User: The target is ribosomal protein HS6-type (S12/L30/L7a) from Clostridia.

Target sequence, with residues written unprefixed: MADRIYSFLGLATKAGKIVSGEESCERALKKSLVSLVIVAEDASHNTKKKFLDACKFRNVEFRIFGQKDILGKFTGKNIRSVVAILDKSFSKRLVELIDSSVNNGCGGEDIGKD

Starting antibody Fv, numbered sequentially along each chain (H: heavy, L: light): VH: QVQLQESGPGLVKPSQTLSLTCSFSGFSLSNSIYSVGWIRQPSGKGLEWLAYITSSDNKYYNPSLKSRLTISKDTSKNQVSLKITSVTAADTAVYFCARIINLVLDYWGQGTLVTVSS VL: DIQMTQSTSSLSASVGDRVTITCRASQRIDMQLAWYQQKPGKAVKLLIYYASNLESGVPSRFSGSGSGTDYTLTISSLQQEDFATYFCQQFKSTPFTFGQGTKLEIK

Here is the predicted structure of the unmutated complex.
Amino acid sequence: MADRIYSFLGLATKAGKIVSGEESCERALKKSLVSLVIVAEDASHNTKKKFLDACKFRNVEFRIFGQKDILGKFTGKNIRSVVAILDKSFSKRLVELIDSSVNNGCGGEDIGKD
Amino acid sequence: QVQLQESGPGLVKPSQTLSLTCSFSGFSLSNSIYSVGWIRQPSGKGLEWLAYITSSDNKYYNPSLKSRLTISKDTSKNQVSLKITSVTAADTAVYFCARIINLVLDYWGQGTLVTVSS
Amino acid sequence: DIQMTQSTSSLSASVGDRVTITCRASQRIDMQLAWYQQKPGKAVKLLIYYASNLESGVPSRFSGSGSGTDYTLTISSLQQEDFATYFCQQFKSTPFTFGQGTKLEIK
């Protein structure tokens, strides 16, 4: 499941629908361009708090997922603590994939019951 | 401003289906980042997460109860419903609905008691 | 399932005391934890989200801390209105389990 999420991040990057890095993501949030923010699990406490607060204020989806090195890899960068998705369709699909991975990795990776 | 209120039957007989409705105001499940979920608390016991439904109609269930639970929404009425089939005394609890943002339950209803009595 | 353990089920303290309530997860939850306050006859109230973020409108005497598997809720100076039951909840993976609760009784 994590491989699907990272592969889809790679597709969003290729489509030009992501920005990465704290400064770029902050600017994109202020311009109301962001549909989803992903912060790495190993990001600093301050980074998690900053983007969580910003997303809650701006009514933007927020998830903790992945590792800094892998997020950087699939967004064409070195190490990245924060990625912002600029497209609603990519964002909805990523949220579904992430939430399915947190719903139980043991045979229950299903986006919906129906 | 945000308000949620549960309604239910009060008393249900064993083997019947328990139906609950959460009516809410101050937010929408139409093209939004909010979800609505259900939590229950048996008397003198802890809280148990049951299910939630997203604005995109994705549904997530507690695995131990999944075969008996159905969650649905009516976005135009600002309502979310939960059904629990084949109830037993173990389903006696106070049932809460709550708004979910980024998986956190930021506003709760006051709860409604449902008693399953043979 | 991730088990959440609140080792203290009941705690007595006086107004003005510093109170700490603990919560332990059976595996790492990466700060994906919330604290809730429950009073009889009232809606449950969110206090802390993502382990350490204070919800708007919650008094600053409440704070949360912890990482990995071990988390705490602290009330720096207990007030009369803080008499309640406190629950932690993880939202790392479903089912989003709660701790058993800690009932805070004011002497």
């Amino acid at each position: 499941m994590a491989d699907r999420i990272y592969s889809f991040l790679g597709l969003a990057t290729k489509a030009g629908k992501i920005v990465s890095g704290e400064e770029s993501c902050e600017r994109a949030l202020k311009k109301s361009l962001v549909s989803l923010v992903i912060v790495a699990e190993d990001a600093s406490h301050n980074t998690k708090k900053k983007f969580l607060d910003a997303c809650k204020f701006r009514n933007v989806e927020f998830r903790i997922f992945g590792q800094k090195d892998i997020l950087g890899k699939f967004t064409g960068k070195n190490i990245r603590s924060v990625v912002a998705i600029l497209d609603k369709s990519f964002s909805k699909r990523l949220v579904e994939l992430i939430d399915s991975s947190v719903n139980n990795g043991c045979g229950g990776e299903d986006i919906g019951k129906d | 401003q945000v308000q949620l209120q549960e309604s239910g039957p009060g008393l249900v007989k064993p083997s019947q289906t328990l139906s609950l409705t959460c009516s809410f105001s101050g937010f929408s499940l139409s093209n939004s980042i909010y979800s609505v979920g259900w939590i229950r608390q048996p008397s003198g016991k802890g809280l148990e997460w049951l299910a939630y439904i997203t604005s995109s109609d994705n549904k997530y269930y507690n695995p131990s109860l999944k075969s008996r639970l159905t969650i649905s929404k009516d976005t135009s009425k600002n309502q979310v419903s939960l059904k629990i089939t084949s109830v037993t005394a173990a389903d006696t609890a106070v049932y809460f609905c709550a708004r979910i943002i980024n998986l956190v339950l930021d506003y709760w209803g006051q709860g409604t008691l449902v008693t399953v009595s043979s | 399932d991730i088990q959440m353990t609140q080792s203290t089920s009941s705690l007595s303290a006086s107004v003005g005391d510093r109170v700490t309530i603990t919560c332990r997860a059976s595996q790492r939850i990466d700060m994906q934890l919330a604290w809730y306050q429950q009073k009889p006859g009232k809606a449950v109230k969110l206090l802390i989200y993502y382990a350490s973020n204070l919800e708007s409108g919650v008094p600053s005497r409440f704070s949360g801390s912890g990482s990995g598997t071990d988390y705490t809720l602290t009330i720096s100076s207990l007030q009369q209105e803080d008499f309640a039951t406190y629950f932690c909840q993880q939202f790392k993976s479903t089912p989003f389990t709660f701790g058993q609760g800690t009932k805070l009784e004011i002497k």

Expert: All structures and binding outcomes here are computed predictions, and none has been checked by experiment.

User: What does Y to K at position H:60 do?

Expert: Predicted binding is much weaker. H:Y60 rests against D99 and N103, and with lysine the antibody cannot be placed reliably. The ring's broad surface probably matters more than a positive charge near D99. The start remains the working design.

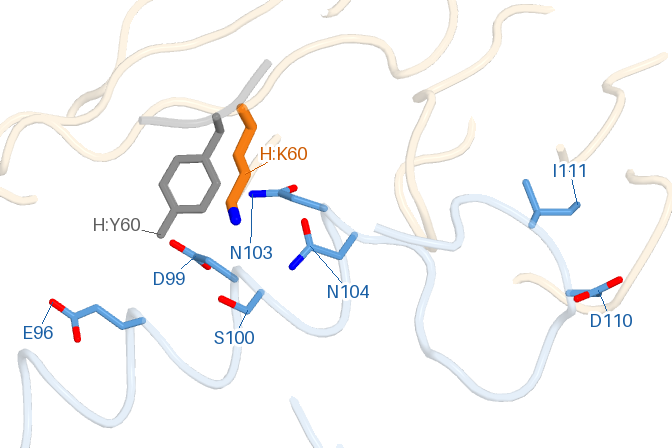
Y to K at position H:60 near D99 and N103, with the old side chain gray, the new one orange and target residues blue. These views use one predicted model apiece and draw its polar contacts as dashes; a bond that most other predictions lack is treated as absent in the text.

User: What about D to S at position L:30 with Y to A at position L:49?

Expert: The pair is expected to enhance affinity, and both mutations enter the working design. L:S30 touches E41 without aspartate's like charge, plausibly easing repulsion. L:A49 gives up tyrosine's contacts with L52, D53 and K56, while L:N53 gains a hydrogen bond to D53. This step alone cannot divide the credit.

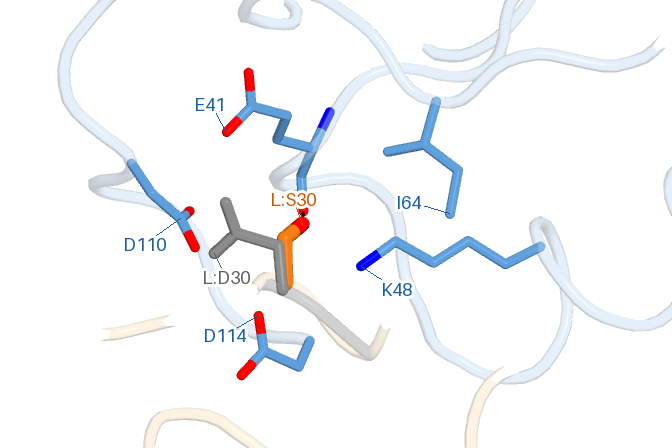
D to S at position L:30, with E41, K48 and I64.

User: And going back, A to Y at position L:49?

Expert: That is computed to be unfavorable, so alanine stays. Tyrosine again lies against L52 and K56, but L:N53 switches its hydrogen bond from D53 to K49. H:Y52 also loses a bond to N103, while H:N58 gains one to E96. Alanine may help by leaving L:N53 room to reach D53.

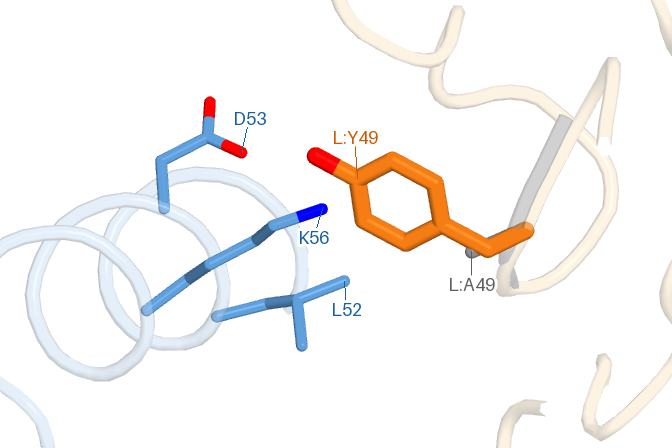
A to Y at position L:49, with L52, D53 and K56.

User: How does T to K at position L:94 fare?

Expert: This variant is expected to be a stronger binder and becomes the working design. Threonine's hydrogen bonds with V102 and N103 give way to one with the backbone of D99. H:N58 gains a bond to E96, though heavy-chain contacts with E61 and N103 disappear. A long, positive side chain may suit this acidic stretch.

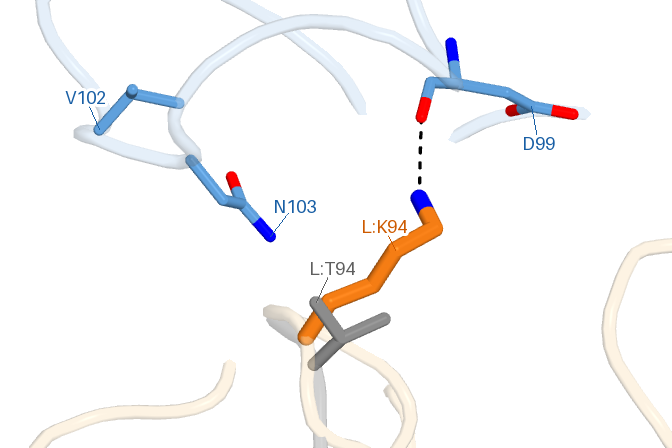
T to K at position L:94, with D99, V102 and N103.

User: What happens with S to L at position L:30?

Expert: It is expected to reduce affinity. Leucine still touches E41 but cannot make serine's hydrogen bond to it. The antibody shifts and the salt bridge from L:K92 to E41 breaks, suggesting that a small polar residue fits better here. Serine stays.

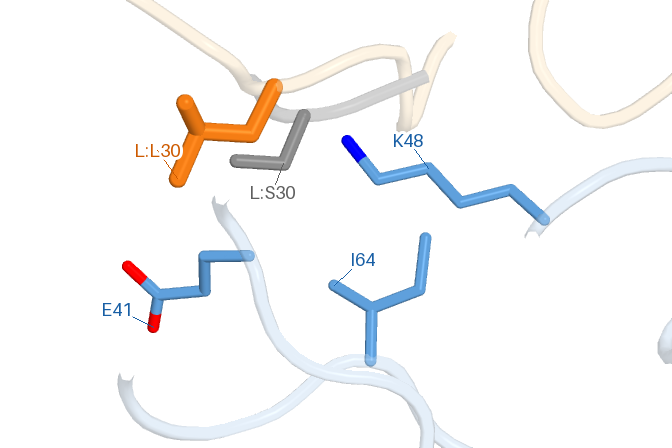
S to L at position L:30, with E41, K48 and I64.

User: And Y to W at position L:50 plus S to W at position L:52?

Expert: Together they are computed to be unfavorable, and neither is kept. L:W50 retains tyrosine's contacts with L52, F62 and I64. L:W52 lies against H45, K49 and L52, where serine only grazes H45. The added bulk may explain an accompanying shift in the antibody's position, but neither mutation can be singled out.

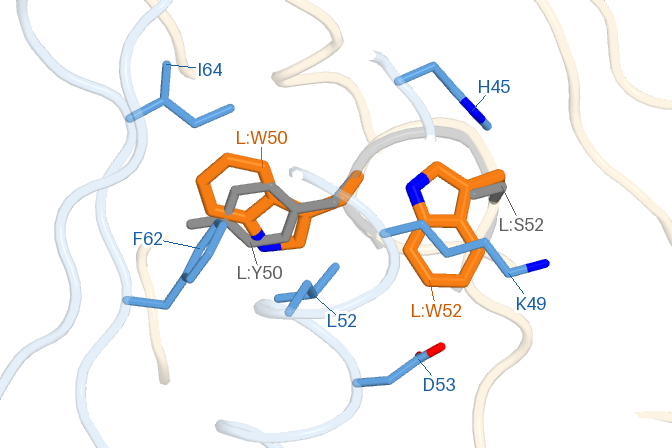
Y to W at position L:50 and S to W at position L:52, with H45, K49, L52, F62 and I64.

User: What about S to G at position L:52?

Expert: Predicted binding is essentially unchanged. Glycine loses only a glancing contact with H45, which apparently contributes little. The working design keeps serine.

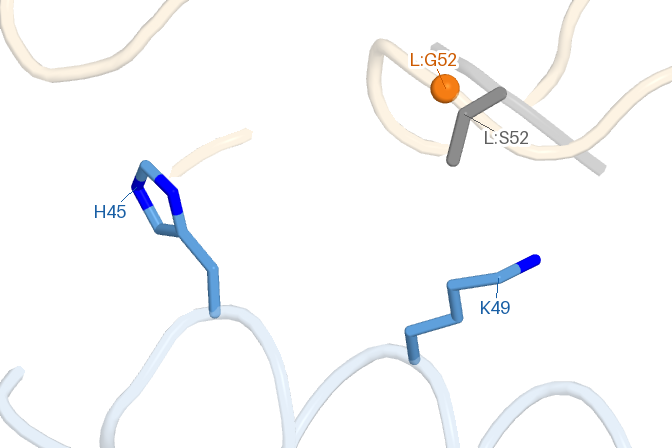
S to G at position L:52, with H45 and K49.

User: What comes of Y to L at position H:52 with N to D at position H:102?

Expert: The result is expected to be a much weaker binder and is set aside. H:Y52 only brushes D99, whereas H:N102 sits against F62 and hydrogen-bonds to its backbone. The mutant has no dependable bound arrangement. Losing asparagine's hydrogen-bond donor could be responsible, but the leucine may also contribute.

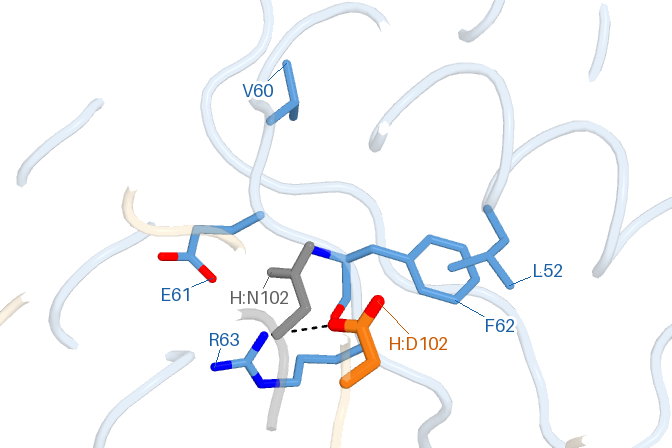
N to D at position H:102, with E61, F62 and R63.

User: And Q to Y at position L:32?

Expert: Predicted binding is weaker, so glutamine stays. Tyrosine keeps the contact with I64 and adds a hydrogen bond to its backbone, but the antibody moves and H:Y60 leaves D99. Accommodating the ring seems to cost more than the bond returns.

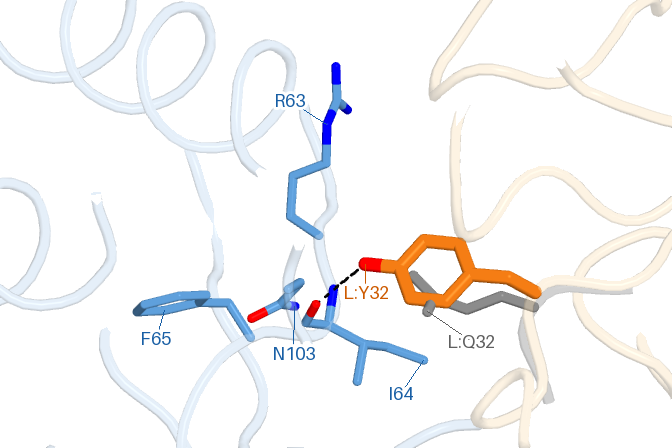
Q to Y at position L:32, with R63, I64 and F65.

User: What does S to D at position H:56 do?

Expert: It is computed to be neutral and is not carried forward. Serine hardly reaches the target's K92. Aspartate forms a salt bridge with it but also sits near E96, so attraction and repulsion may cancel.

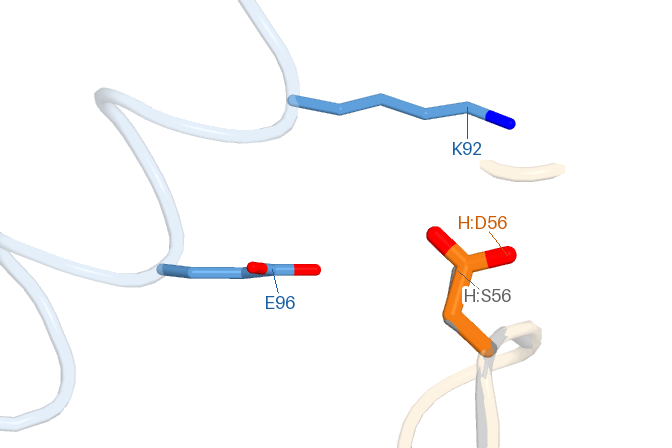
S to D at position H:56, with the target's K92 and E96.

User: How about N to D at position H:58 with S to D at position L:93?

Expert: This step is expected to reduce affinity, and both mutations are dropped. H:D58 still touches E96 but replaces a hydrogen bond with a like-charge encounter. The contact at L:93 moves from N103 to V102, and H:I33 regains E61. Repulsion from E96 is a plausible cause, though it is not isolated.

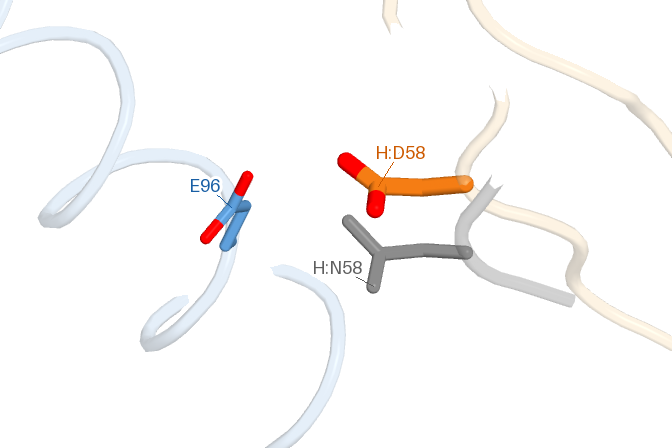
N to D at position H:58, with E96.

User: And Q to N at position L:32?

Expert: The mutation is computed to be unfavorable. Asparagine keeps the amide but is one carbon shorter, and it only skims I64. Glutamine's reach appears to matter, and it is retained.

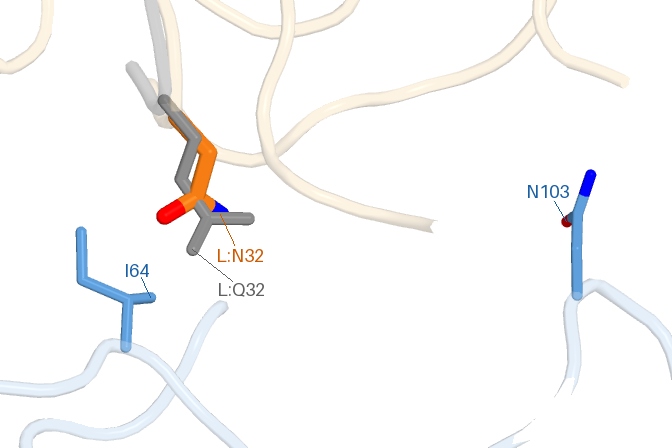
Q to N at position L:32, with I64 and N103.

User: What happens with N to V at position H:58?

Expert: Predicted binding is stronger, and valine joins the working design. It stays against E96 without asparagine's hydrogen bond, while the antibody resettles and H:I33 picks up E61. A better overall fit is possible, but the local contacts do not explain the gain.

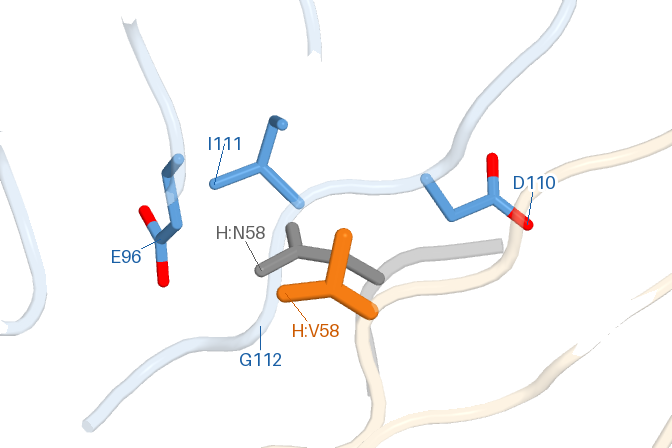
N to V at position H:58, with E96, D110 and I111.

User: What about Y to A at position L:50?

Expert: That is expected to reduce affinity sharply. Tyrosine covers L52, F62 and I64, whereas alanine scarcely reaches L52. L:N53 also loses a hydrogen bond to K56, and a new contact between L:M31 and K48 does not compensate. This hydrophobic patch seems to need a ring's coverage, and tyrosine stays.

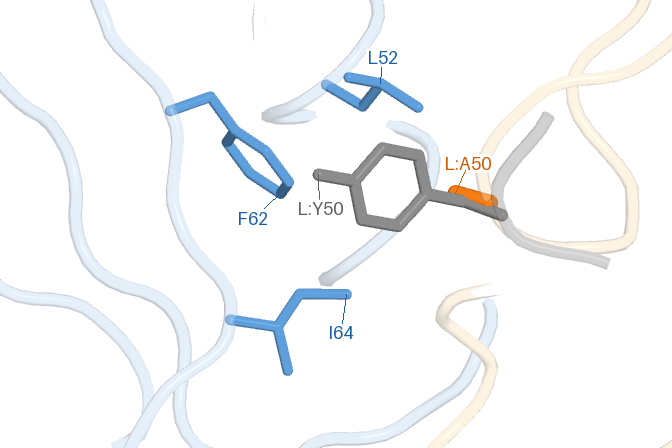
Y to A at position L:50, with L52, F62 and I64.

User: How does Q to D at position L:32 fare?

Expert: It is computed to be strongly unfavorable and is not kept. Most of the contact with I64 goes, the antibody shifts, H:N102 loses its hydrogen bond to R63, and L:K94 leaves V102. Aspartate is short like asparagine, and its charge may add a further penalty.

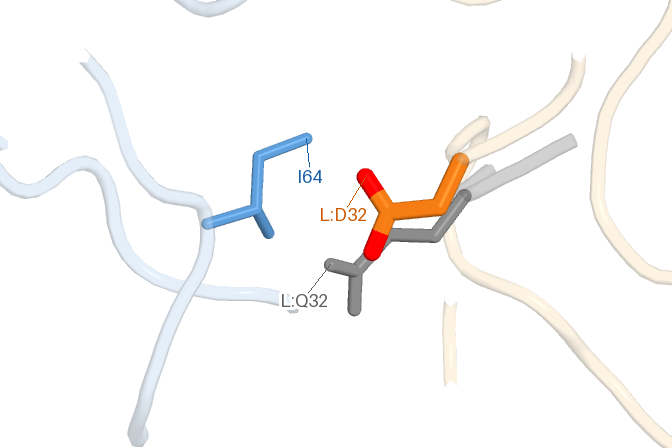
Q to D at position L:32, with I64.

User: And L to I at position H:103?

Expert: Predicted binding is far weaker, so leucine stays. Both residues lie against R63, but with isoleucine H:I33 loses E61 and L:N53 loses its bond to K56. Branching nearer the backbone may disturb the loop, although the contacts do not readily explain so large an effect.

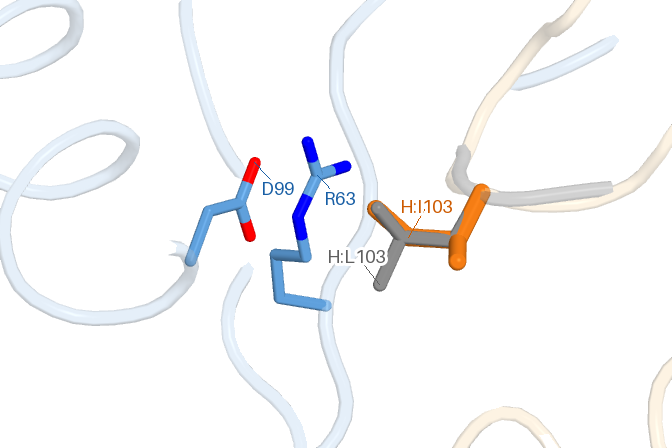
L to I at position H:103, with R63 and D99.

User: What does S to T at position H:30 do?

Expert: Affinity is expected to stay about the same. Neither residue makes a lasting target contact, and L:K94 slips off V102 at no evident cost. Serine is retained.

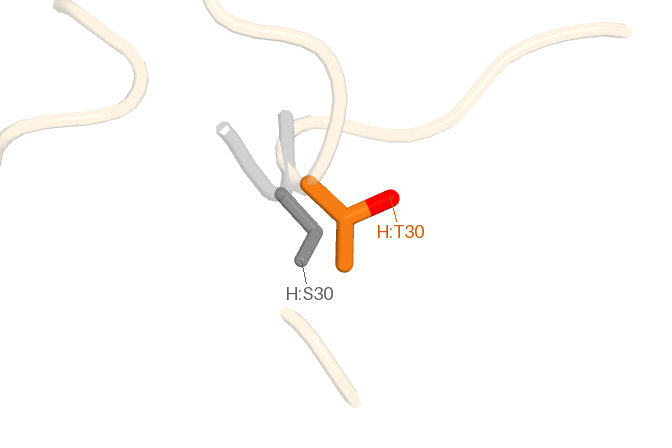
S to T at position H:30, with no target residue near enough to show.

User: Which design ranks highest overall?

Expert: The working design, carrying D to S at position L:30, Y to A at position L:49, T to K at position L:94 and N to V at position H:58. It is expected to be a much stronger binder than the start, and its interface is modelled with confidence.

Its sequence is: VH: QVQLQESGPGLVKPSQTLSLTCSFSGFSLSNSIYSVGWIRQPSGKGLEWLAYITSSDVKYYNPSLKSRLTISKDTSKNQVSLKITSVTAADTAVYFCARIINLVLDYWGQGTLVTVSS VL: DIQMTQSTSSLSASVGDRVTITCRASQRISMQLAWYQQKPGKAVKLLIAYASNLESGVPSRFSGSGSGTDYTLTISSLQQEDFATYFCQQFKSKPFTFGQGTKLEIK

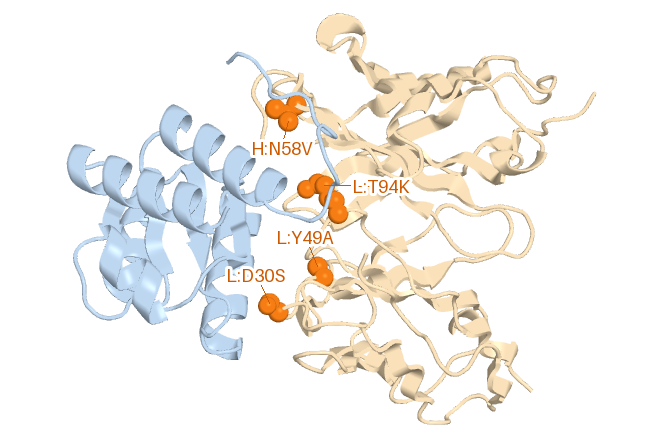
The whole final complex, with the target pale blue, the antibody pale orange and side chains that differ from the start as orange spheres.

User: What does this target want from a binder?

Expert: The predictions favor a close fit along the target's strand from E61 to I64. That means tyrosine at L:50 over L52, F62 and I64, glutamine at L:32 reaching I64, asparagine at H:102 bonding to R63 and the F62 backbone, and leucine at H:103 against R63.

Around that core, they favor tyrosine at H:60 and lysine at L:94 by D99, valine at H:58 against E96, and a small polar serine at L:30 sharing E41 with L:K92. Alanine is preferred to tyrosine at L:49, with L:N53 bonding to D53 and K56.

They tolerate the small substitutions at L:52, H:56 and H:30. They disfavor removing the rings at L:50 and H:60, adding bulk at L:30 or jointly at L:50 and L:52, shortening or enlarging L:32, and changing the branching at H:103. Acidic residues beside E41 or E96 also look best avoided unless a positive partner offsets them.